Fitting an antibody Fv to an RCK C-terminal domain-containing protein

A glutamate on a surface loop, approached by two heavy-chain loops at once, marked the site on this target, an RCK C-terminal domain-containing protein. All structures here were computed, and each effect reflects a model's rating of the interface rather than a measurement.

Target sequence: MREWALGAPGRIVTWPAPDAYVLVEGVLLRMRPDPPDMPPGTEVVVGQDTERRSLVAHRAAPGTGDGRAGDE

Starting Fv: VH: EVQLVESGPSLVKPSQTLSLTCSVTGDSVTSNMWNWIRKFPGNKLEFMGYILKSGFTGYKPSLKSRISITRDTSKNQYFLQLNSVTAEDTATYYCARTNTYKPSGNVGMDYWGQGTSVTVSS VL: DIQMTQTTSSLSASLGDGITISCRASQDIIKFLNWYQQKPDGTVKLLIYYASNLQSGVPSRFSGSGSGTDYSLTISNLEQEDIATYFCQQAFDQPRTFGGGTKLEIK

Folding the sequences together gives this model.
């Protein structure tokens, strides 16, 4: 399991089916979304399903990201 | 403007350690994903590994036993060490940034250094 | 490791032409595919990320497409500055891997 990612902010990249791909610090990680219907672009916090020893993406509260404005 | 510059020896003897420095200006080595890539004679590119803003490192499995990527935040530099080199490690070495703050799925390396040529020979 | 194949190693075209460079992955990479340009002087630029998104500052005559295992880079209205080698790269799984490159020459 990718323990370095626990508690880290991330962003959903793909529509869940049922797992989503999440970018965490530039690394793409597959995990179960909770809630299951988060669209691409949703900010998440990486958590753990301790019973299955797998990663879970939890919806982040607004403003919990890094806060750096985009280099757009 | 973000700029990356590789530096280090151009010639290393077999069995020695190759040590390279990437000097970064216009961004902090603690703020994004920082990568090492090399280009072999014959123009084949190989992704070697990275250091994340958290300090976590990831390495290509075939290199894992002899590679180390580290950083010095006070000098705003990050480093490649490759142990026990052979002639097969002769290549041009590049450092490159992945911007992890963009909102899209952009995992590309948006700024690269000019590259530094390293020959491994007796 | 995911193998990335660019079957055309070199390509010759005239100014003003359009060309397409193909890249195939050994498994589905779900559009996590980048295109890079390396000019003869060694400079490397990101052109396309996530299969079809144009990197900021890249001319609109460059475009990317594809899904699954099959991806393409298209350059329309070729200019002298497009003389370069073009590499695809998957960023779906570790280790990240590159195609063998396609060298473009202007005749």
């Amino acid at each position: 399991m990718r323990e370095w990612a626990l508690g880290a902010p991330g962003r959903i990249v793909t529509w869940p089916a049922p797992d989503a791909y999440v970018l965490v610090e530039g690394v793409l990680l597959r995990m179960r979304p909770d809630p299951p219907d988060m669209p691409p672009g949703t900010e998440v916090v990486v958590g753990q399903d301790t019973e299955r020893r797998s990663l879970v993406a939890h919806r982040a509260a607004p403003g919990t990201g890094d806060g750096r404005a985009g280099d757009e | 403007e973000v700029q990356l510059v590789e530096s280090g020896p151009s010639l290393v003897k077999p069995s020695q350690t190759l040590s390279l420095t990437c000097s970064v200006t216009g961004d902090s080595v603690t703020s994004n994903m920082w990568n090492w890539i090399r280009k072999f004679p014959g123009n084949k590119l190989e992704f070697m590994g990275y250091i994340l803003k958290s300090g976590f490192t990831g390495y290509k499995p075939s290199l894992k036993s002899r590679i180390s990527i580290t950083r010095d935040t006070s000098k705003n530099q990050y480093f490649l060490q490759l142990n026990s080199v052979t002639a097969e490690d002769t290549a041009t070495y590049y450092c490159a940034r992945t911007n992890t703050y963009k909102p899209s799925g952009n995992v590309g390396m948006d700024y690269w250094g000019q590259g530094t040529s390293v020959t491994v020979s007796s | 490791d995911i193998q990335m194949t660019q079957t055309t190693s070199s390509l010759s075209a005239s100014l003003g032409d359009g060309i397409t460079i193909s890249c195939r992955a050994s498994q589905d990479i779900i559009k996590f595919l980048n295109w890079y340009q390396q000019k003869p002087d060694g400079t490397v630029k990101l052109l396309i990320y996530y299969a079809s998104n144009l990197q900021s500052g890249v001319p609109s005559r460059f475009s990317g497409s594809g899904s699954g295992t099959d991806y393409s880079l298209t350059i329309s209205n070729l200019e002298q500055e497009d003389i370069a080698t073009y590499f695809c790269q998957q960023a779906f799984d570790q280790p990240r891997t590159f195609g063998g490159g396609t060298k473009l020459e202007i005749k």

Numbering runs sequentially along each chain. Antibody residues carry the label VH or VL, and unlabelled residues belong to the target. Initially, VH CDR2 met that glutamate, E25, along with W4 and V27. VH CDR3 reached toward D66, R68 and D71, while VL covered V13, Y21 and L28. Each step was compared with the parent sequence, the best design up to then.

The first step, VL F32->D, ranked worse. The phenylalanine had rested against V13, T14 and L28. In a different pose, the aspartate formed a hydrogen bond to Y21 and a salt bridge with R30. These polar contacts apparently did not repay the loss of a ring on a largely hydrophobic patch.

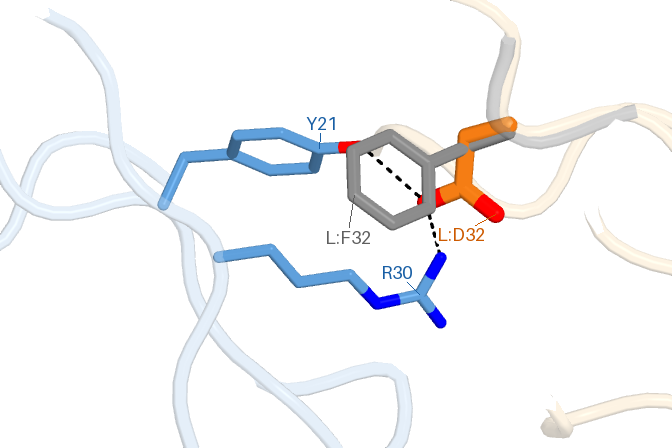
VL F32->D near Y21 and R30, with the old binder laid onto the new pose, the old side chain in gray, the new in orange and target residues in blue. In every panel, a dashed line is a polar contact in that particular model; only those that persist from model to model count as bonds in the text.

With VH L52->H, the model rated binding far less likely. Leucine had fitted against W4, E25 and V27, whereas the variant could not be placed with confidence. A flat, polar imidazole may suit this spot poorly, though no reliable contacts were available to show why.

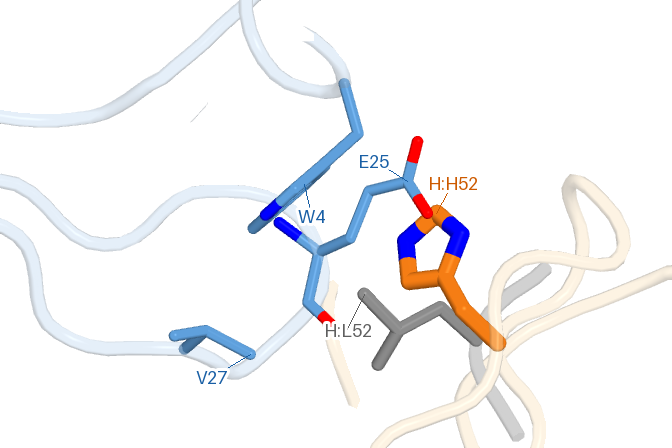
VH L52->H beside W4, E25 and V27, with the variant laid onto the earlier design's pose.

VH N99->Q left predicted binding essentially unchanged. Asparagine had only grazed D71, and the longer amide found no lasting partner. VH Y101 lost its packing against D66 at no evident cost, and the parent sequence stayed in place.

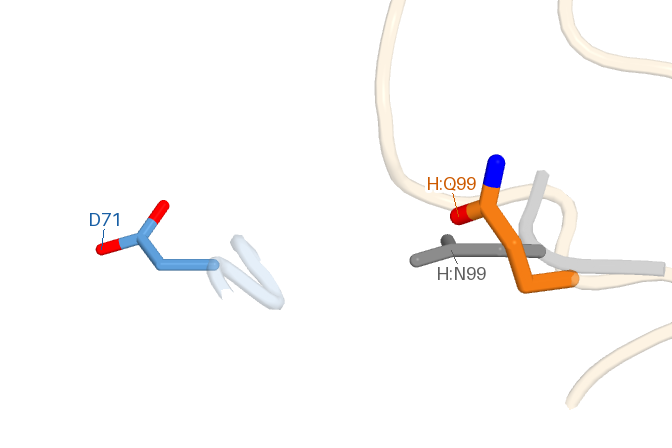
VH N99->Q shown with D71.

The next step paired VH Y50->M with VH P103->S and ranked higher, giving a new parent sequence. Tyrosine had packed against V27, which methionine merely brushed, and serine gave up proline's faint contacts with R11 and E72. Elsewhere, VH T100 settled against G26. Less bulk or a freer CDR3 backbone might have allowed this, but neither mutation could be credited alone.

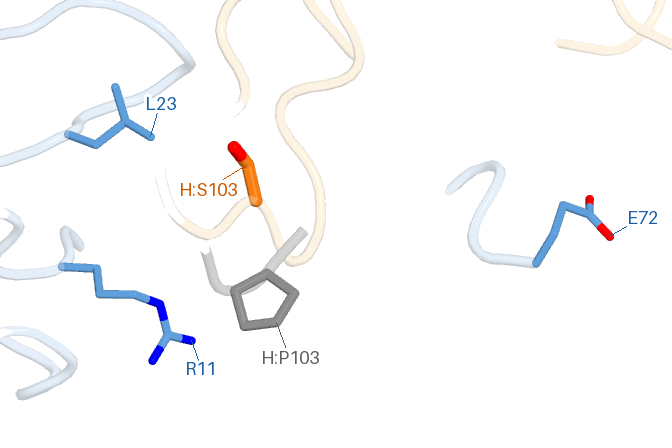
VH P103->S shown with R11, L23 and E72.

Combining VH N99->D with VH Y101->L made little difference to the ranking. VH position 99 had no steady target contact as either amide or acid. The tyrosine had lain across D66, R68 and D71, while leucine reached only R68.

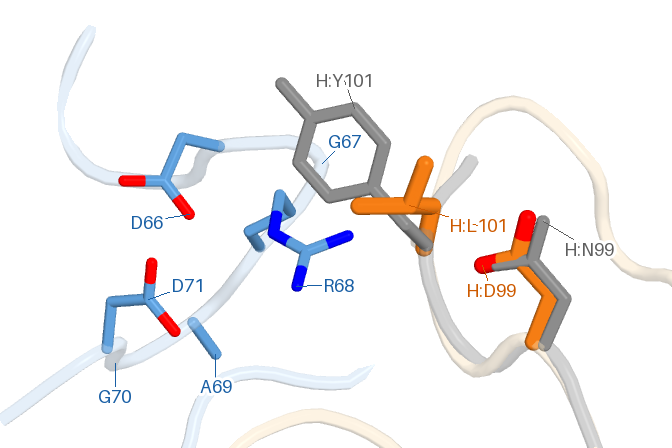
VH Y101->L and VH N99->D beside the target segment from D66 to D71.

On its own, VH Y101->L again ranked level with the parent sequence. This time leucine held no consistent contact at all, suggesting that the ring's packing on this charged, glycine-rich loop contributed little.

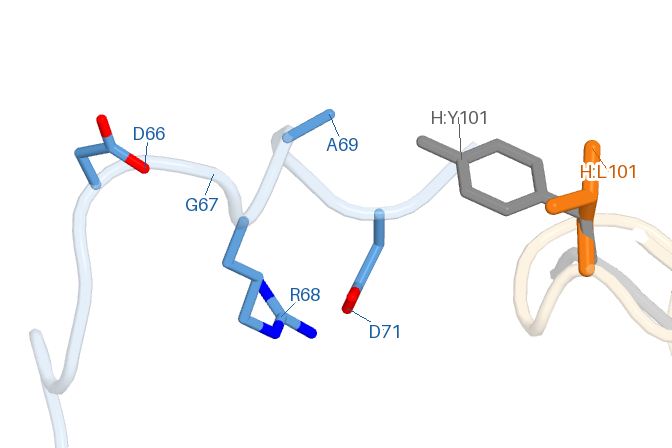
VH Y101->L shown with D66, R68, A69 and D71.

Predicted binding was also about the same for VH F56->Y together with VH Y101->L. The leucine again stayed clear of the target, and tyrosine packed on W4 as phenylalanine had, so the added hydroxyl seemed tolerated. None of these leucine variants was retained.

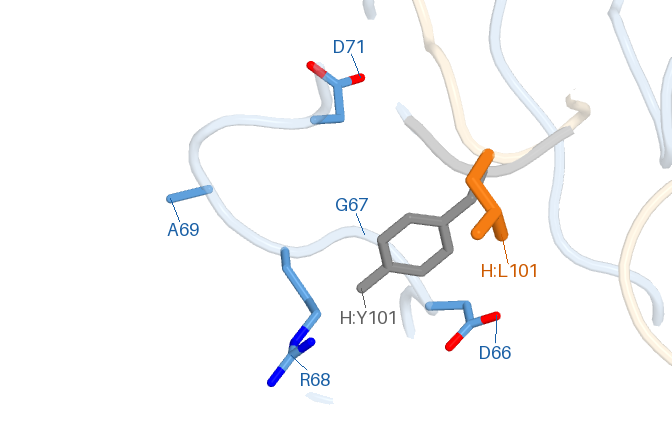
VH Y101->L near D66, R68 and D71.

VH G105->N was predicted to stabilize the complex and joined the parent sequence. Glycine had scarcely reached L23, whereas asparagine hydrogen-bonded to R11. An amide oxygen is a natural acceptor for arginine, and this new link plausibly explained the gain.

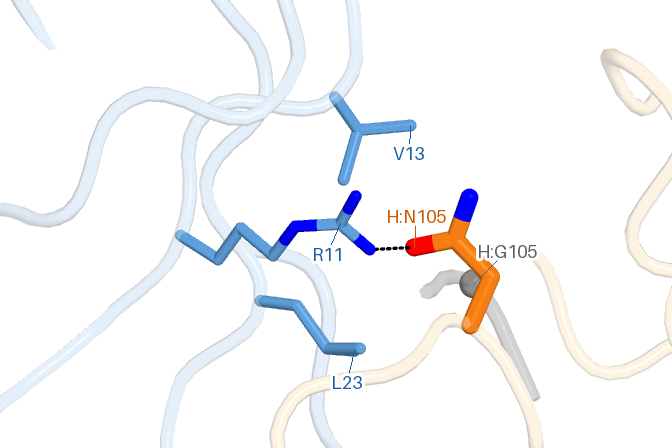
VH G105->N shown with R11, V13 and L23.

A step combining VH K53->R, VH S54->L and VL F32->L ranked lower. Arginine made a salt bridge with E25 and a hydrogen bond to the D66 backbone, but brought its positive charge near R68. VH L54 lost both of serine's hydrogen bonds to E25, and VL L32 kept L28 while losing V13. New hydrogen bonds to R68 appeared elsewhere, as the one from VH N105 to R11 vanished. With so much altered, the loss could not be assigned to one mutation.

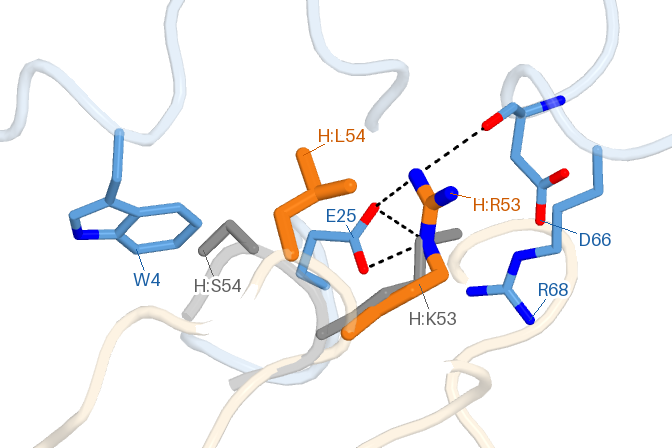
VH K53->R and VH S54->L shown with W4, E25, D66 and R68.

Predicted binding was reduced by VH S54->I with VL A91->V. Isoleucine packed on W4, but the backbone and side-chain hydrogen bonds from serine to E25 disappeared, as did the backbone bond from VH K53. Valine, like alanine, hardly reached L28. Stripping a carboxylate of its donors was a likely cost, although the VL mutation may have shared the blame.

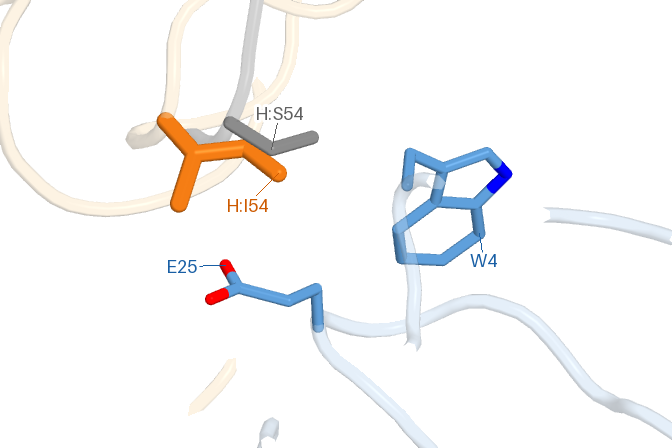
VH S54->I beside W4 and E25.

VL A91->L alone also ranked worse. Leucine made no more of L28 than alanine had, and although VL Y50 gained packing on V13, the contacts did not explain the decline. Extra bulk may have crowded the antibody's own loops.

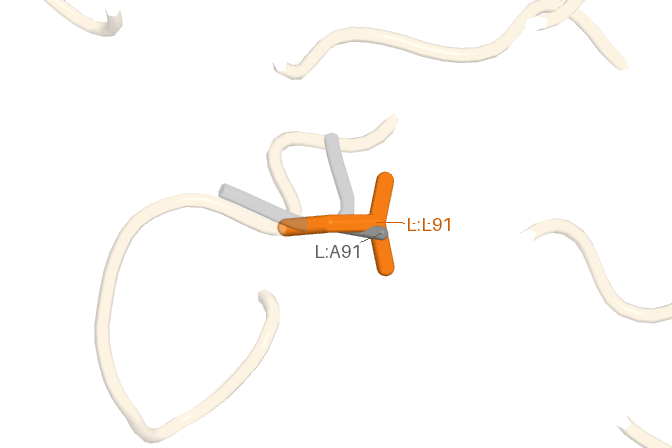
VL A91->L, with no target residue close enough to be drawn.

The ranking hardly moved for VH N99->I with VH S104->G. Isoleucine lost asparagine's marginal contact with D71. Serine had skimmed R11 and L23, and glycine skimmed these plus A69 and D71, while VH Y101 came away from R68. Neither side chain appeared important, and the pair was set aside.

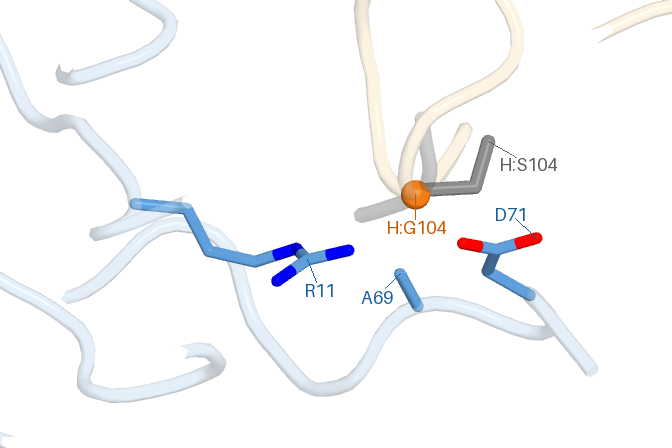
VH S104->G shown with R11, A69 and D71.

VH F56->V with VH Y101->M likewise left predicted binding about where it was. Valine still packed on W4, so a ring seemed unnecessary there. Methionine only grazed R68, where tyrosine had covered both D66 and R68. The parent sequence was kept.

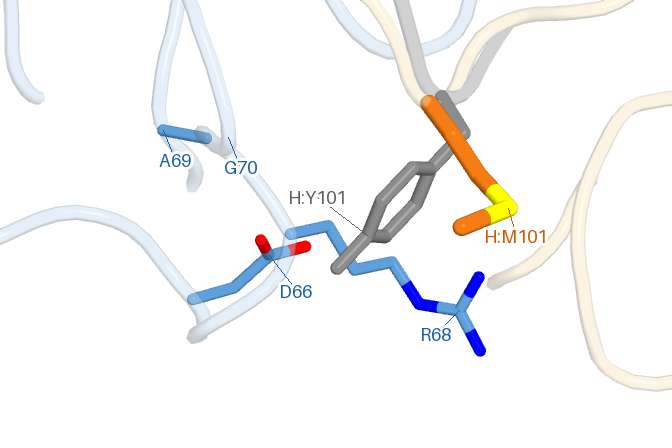
VH Y101->M shown with D66, R68, A69 and G70.

Together, VH F56->Y, VH S103->N and VL Q94->E improved predicted binding, and all three were carried forward. Tyrosine preserved the packing on W4, and glutamate gave up glutamine's slight contact with V27. Serine had only brushed R11 and E43, but asparagine hydrogen-bonded to the backbones of P9 and E25 and packed against G10 and L23. The VH K102 backbone bonded to R11, while VH N105 let go of it. This network made VH N103 the likeliest contributor, though that mutation was never tested alone.

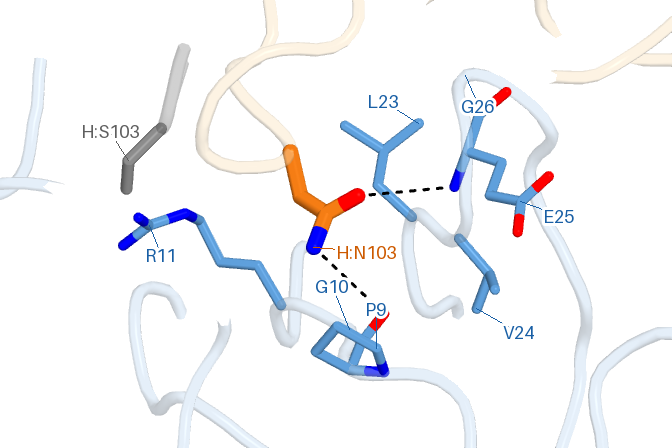
VH S103->N among P9, G10, R11, L23 and E25, with the old binder laid onto the new pose.

VH L52->Y ranked far lower. Tyrosine packed on W4 and V27 as leucine had, and VH N105 regained R11, but the hydrogen bonds from VH K53 and VH S54 to E25 were all lost. The larger ring probably held CDR2 away from the glutamate. As with histidine, an aromatic side chain was a poor substitute for leucine.

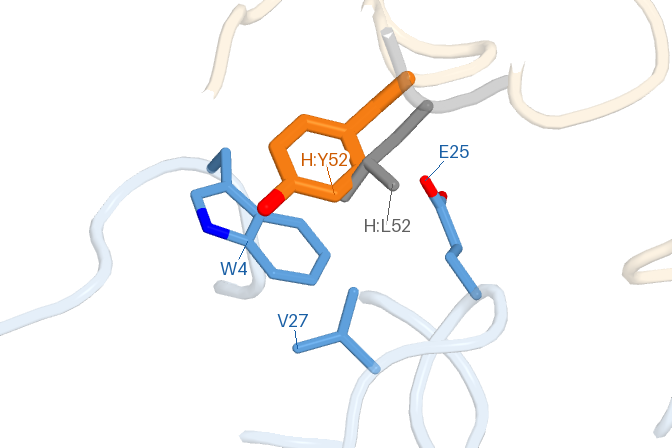
VH L52->Y beside W4, E25 and V27.

The pair VH N103->Q and VL F92->I was predicted to destabilize the complex. Isoleucine kept phenylalanine's contacts with Y21 and L28, but glutamine traded the whole asparagine network for one backbone hydrogen bond to R11. The pose shifted, parting VH K102 from R11 and VH Y101 from R68, and bringing VL I30 against T14 and Y21. One extra methylene may have put the amide out of register, although the VL mutation could also have contributed.

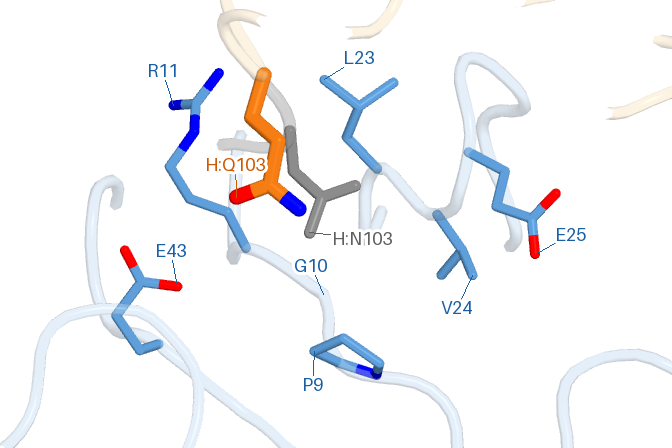
VH N103->Q shown with P9, G10, R11, L23 and E25.

The best design overall therefore carried VH Y50->M, VH F56->Y, VH P103->N (by way of serine), VH G105->N and VL Q94->E. It ranked far better than the starting Fv, and its interface was predicted with confidence.

Final Fv: VH: EVQLVESGPSLVKPSQTLSLTCSVTGDSVTSNMWNWIRKFPGNKLEFMGMILKSGYTGYKPSLKSRISITRDTSKNQYFLQLNSVTAEDTATYYCARTNTYKNSNNVGMDYWGQGTSVTVSS VL: DIQMTQTTSSLSASLGDGITISCRASQDIIKFLNWYQQKPDGTVKLLIYYASNLQSGVPSRFSGSGSGTDYSLTISNLEQEDIATYFCQQAFDEPRTFGGGTKLEIK

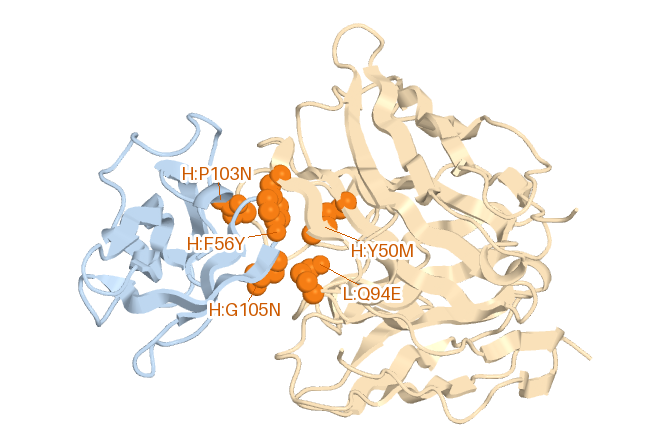
The whole final complex, with the target in pale blue, the binder in pale orange and side chains that differ from the start as orange spheres.

For this target, the predictions favored a close hold on E25, with leucine at VH 52 against W4 and V27, and hydrogen bonds from VH S54 and the VH K53 backbone. In CDR3 they favored asparagine at VH 103, bridging the backbones of P9 and E25, and asparagine at VH 105, whose bond to R11 later gave way to one from the VH K102 backbone. The best design also covered V13, Y21, L23 and L28 with phenylalanines at VL 32 and 92, and VL R96 bonded to the G26 backbone. VH 56, 99 and 101 tolerated varied side chains. The model disfavored rings at VH 52, an acid at VL 32 and bulk at VL 91, as well as combinations that placed a large hydrophobic residue at VH 54 or lengthened the amide at VH 103.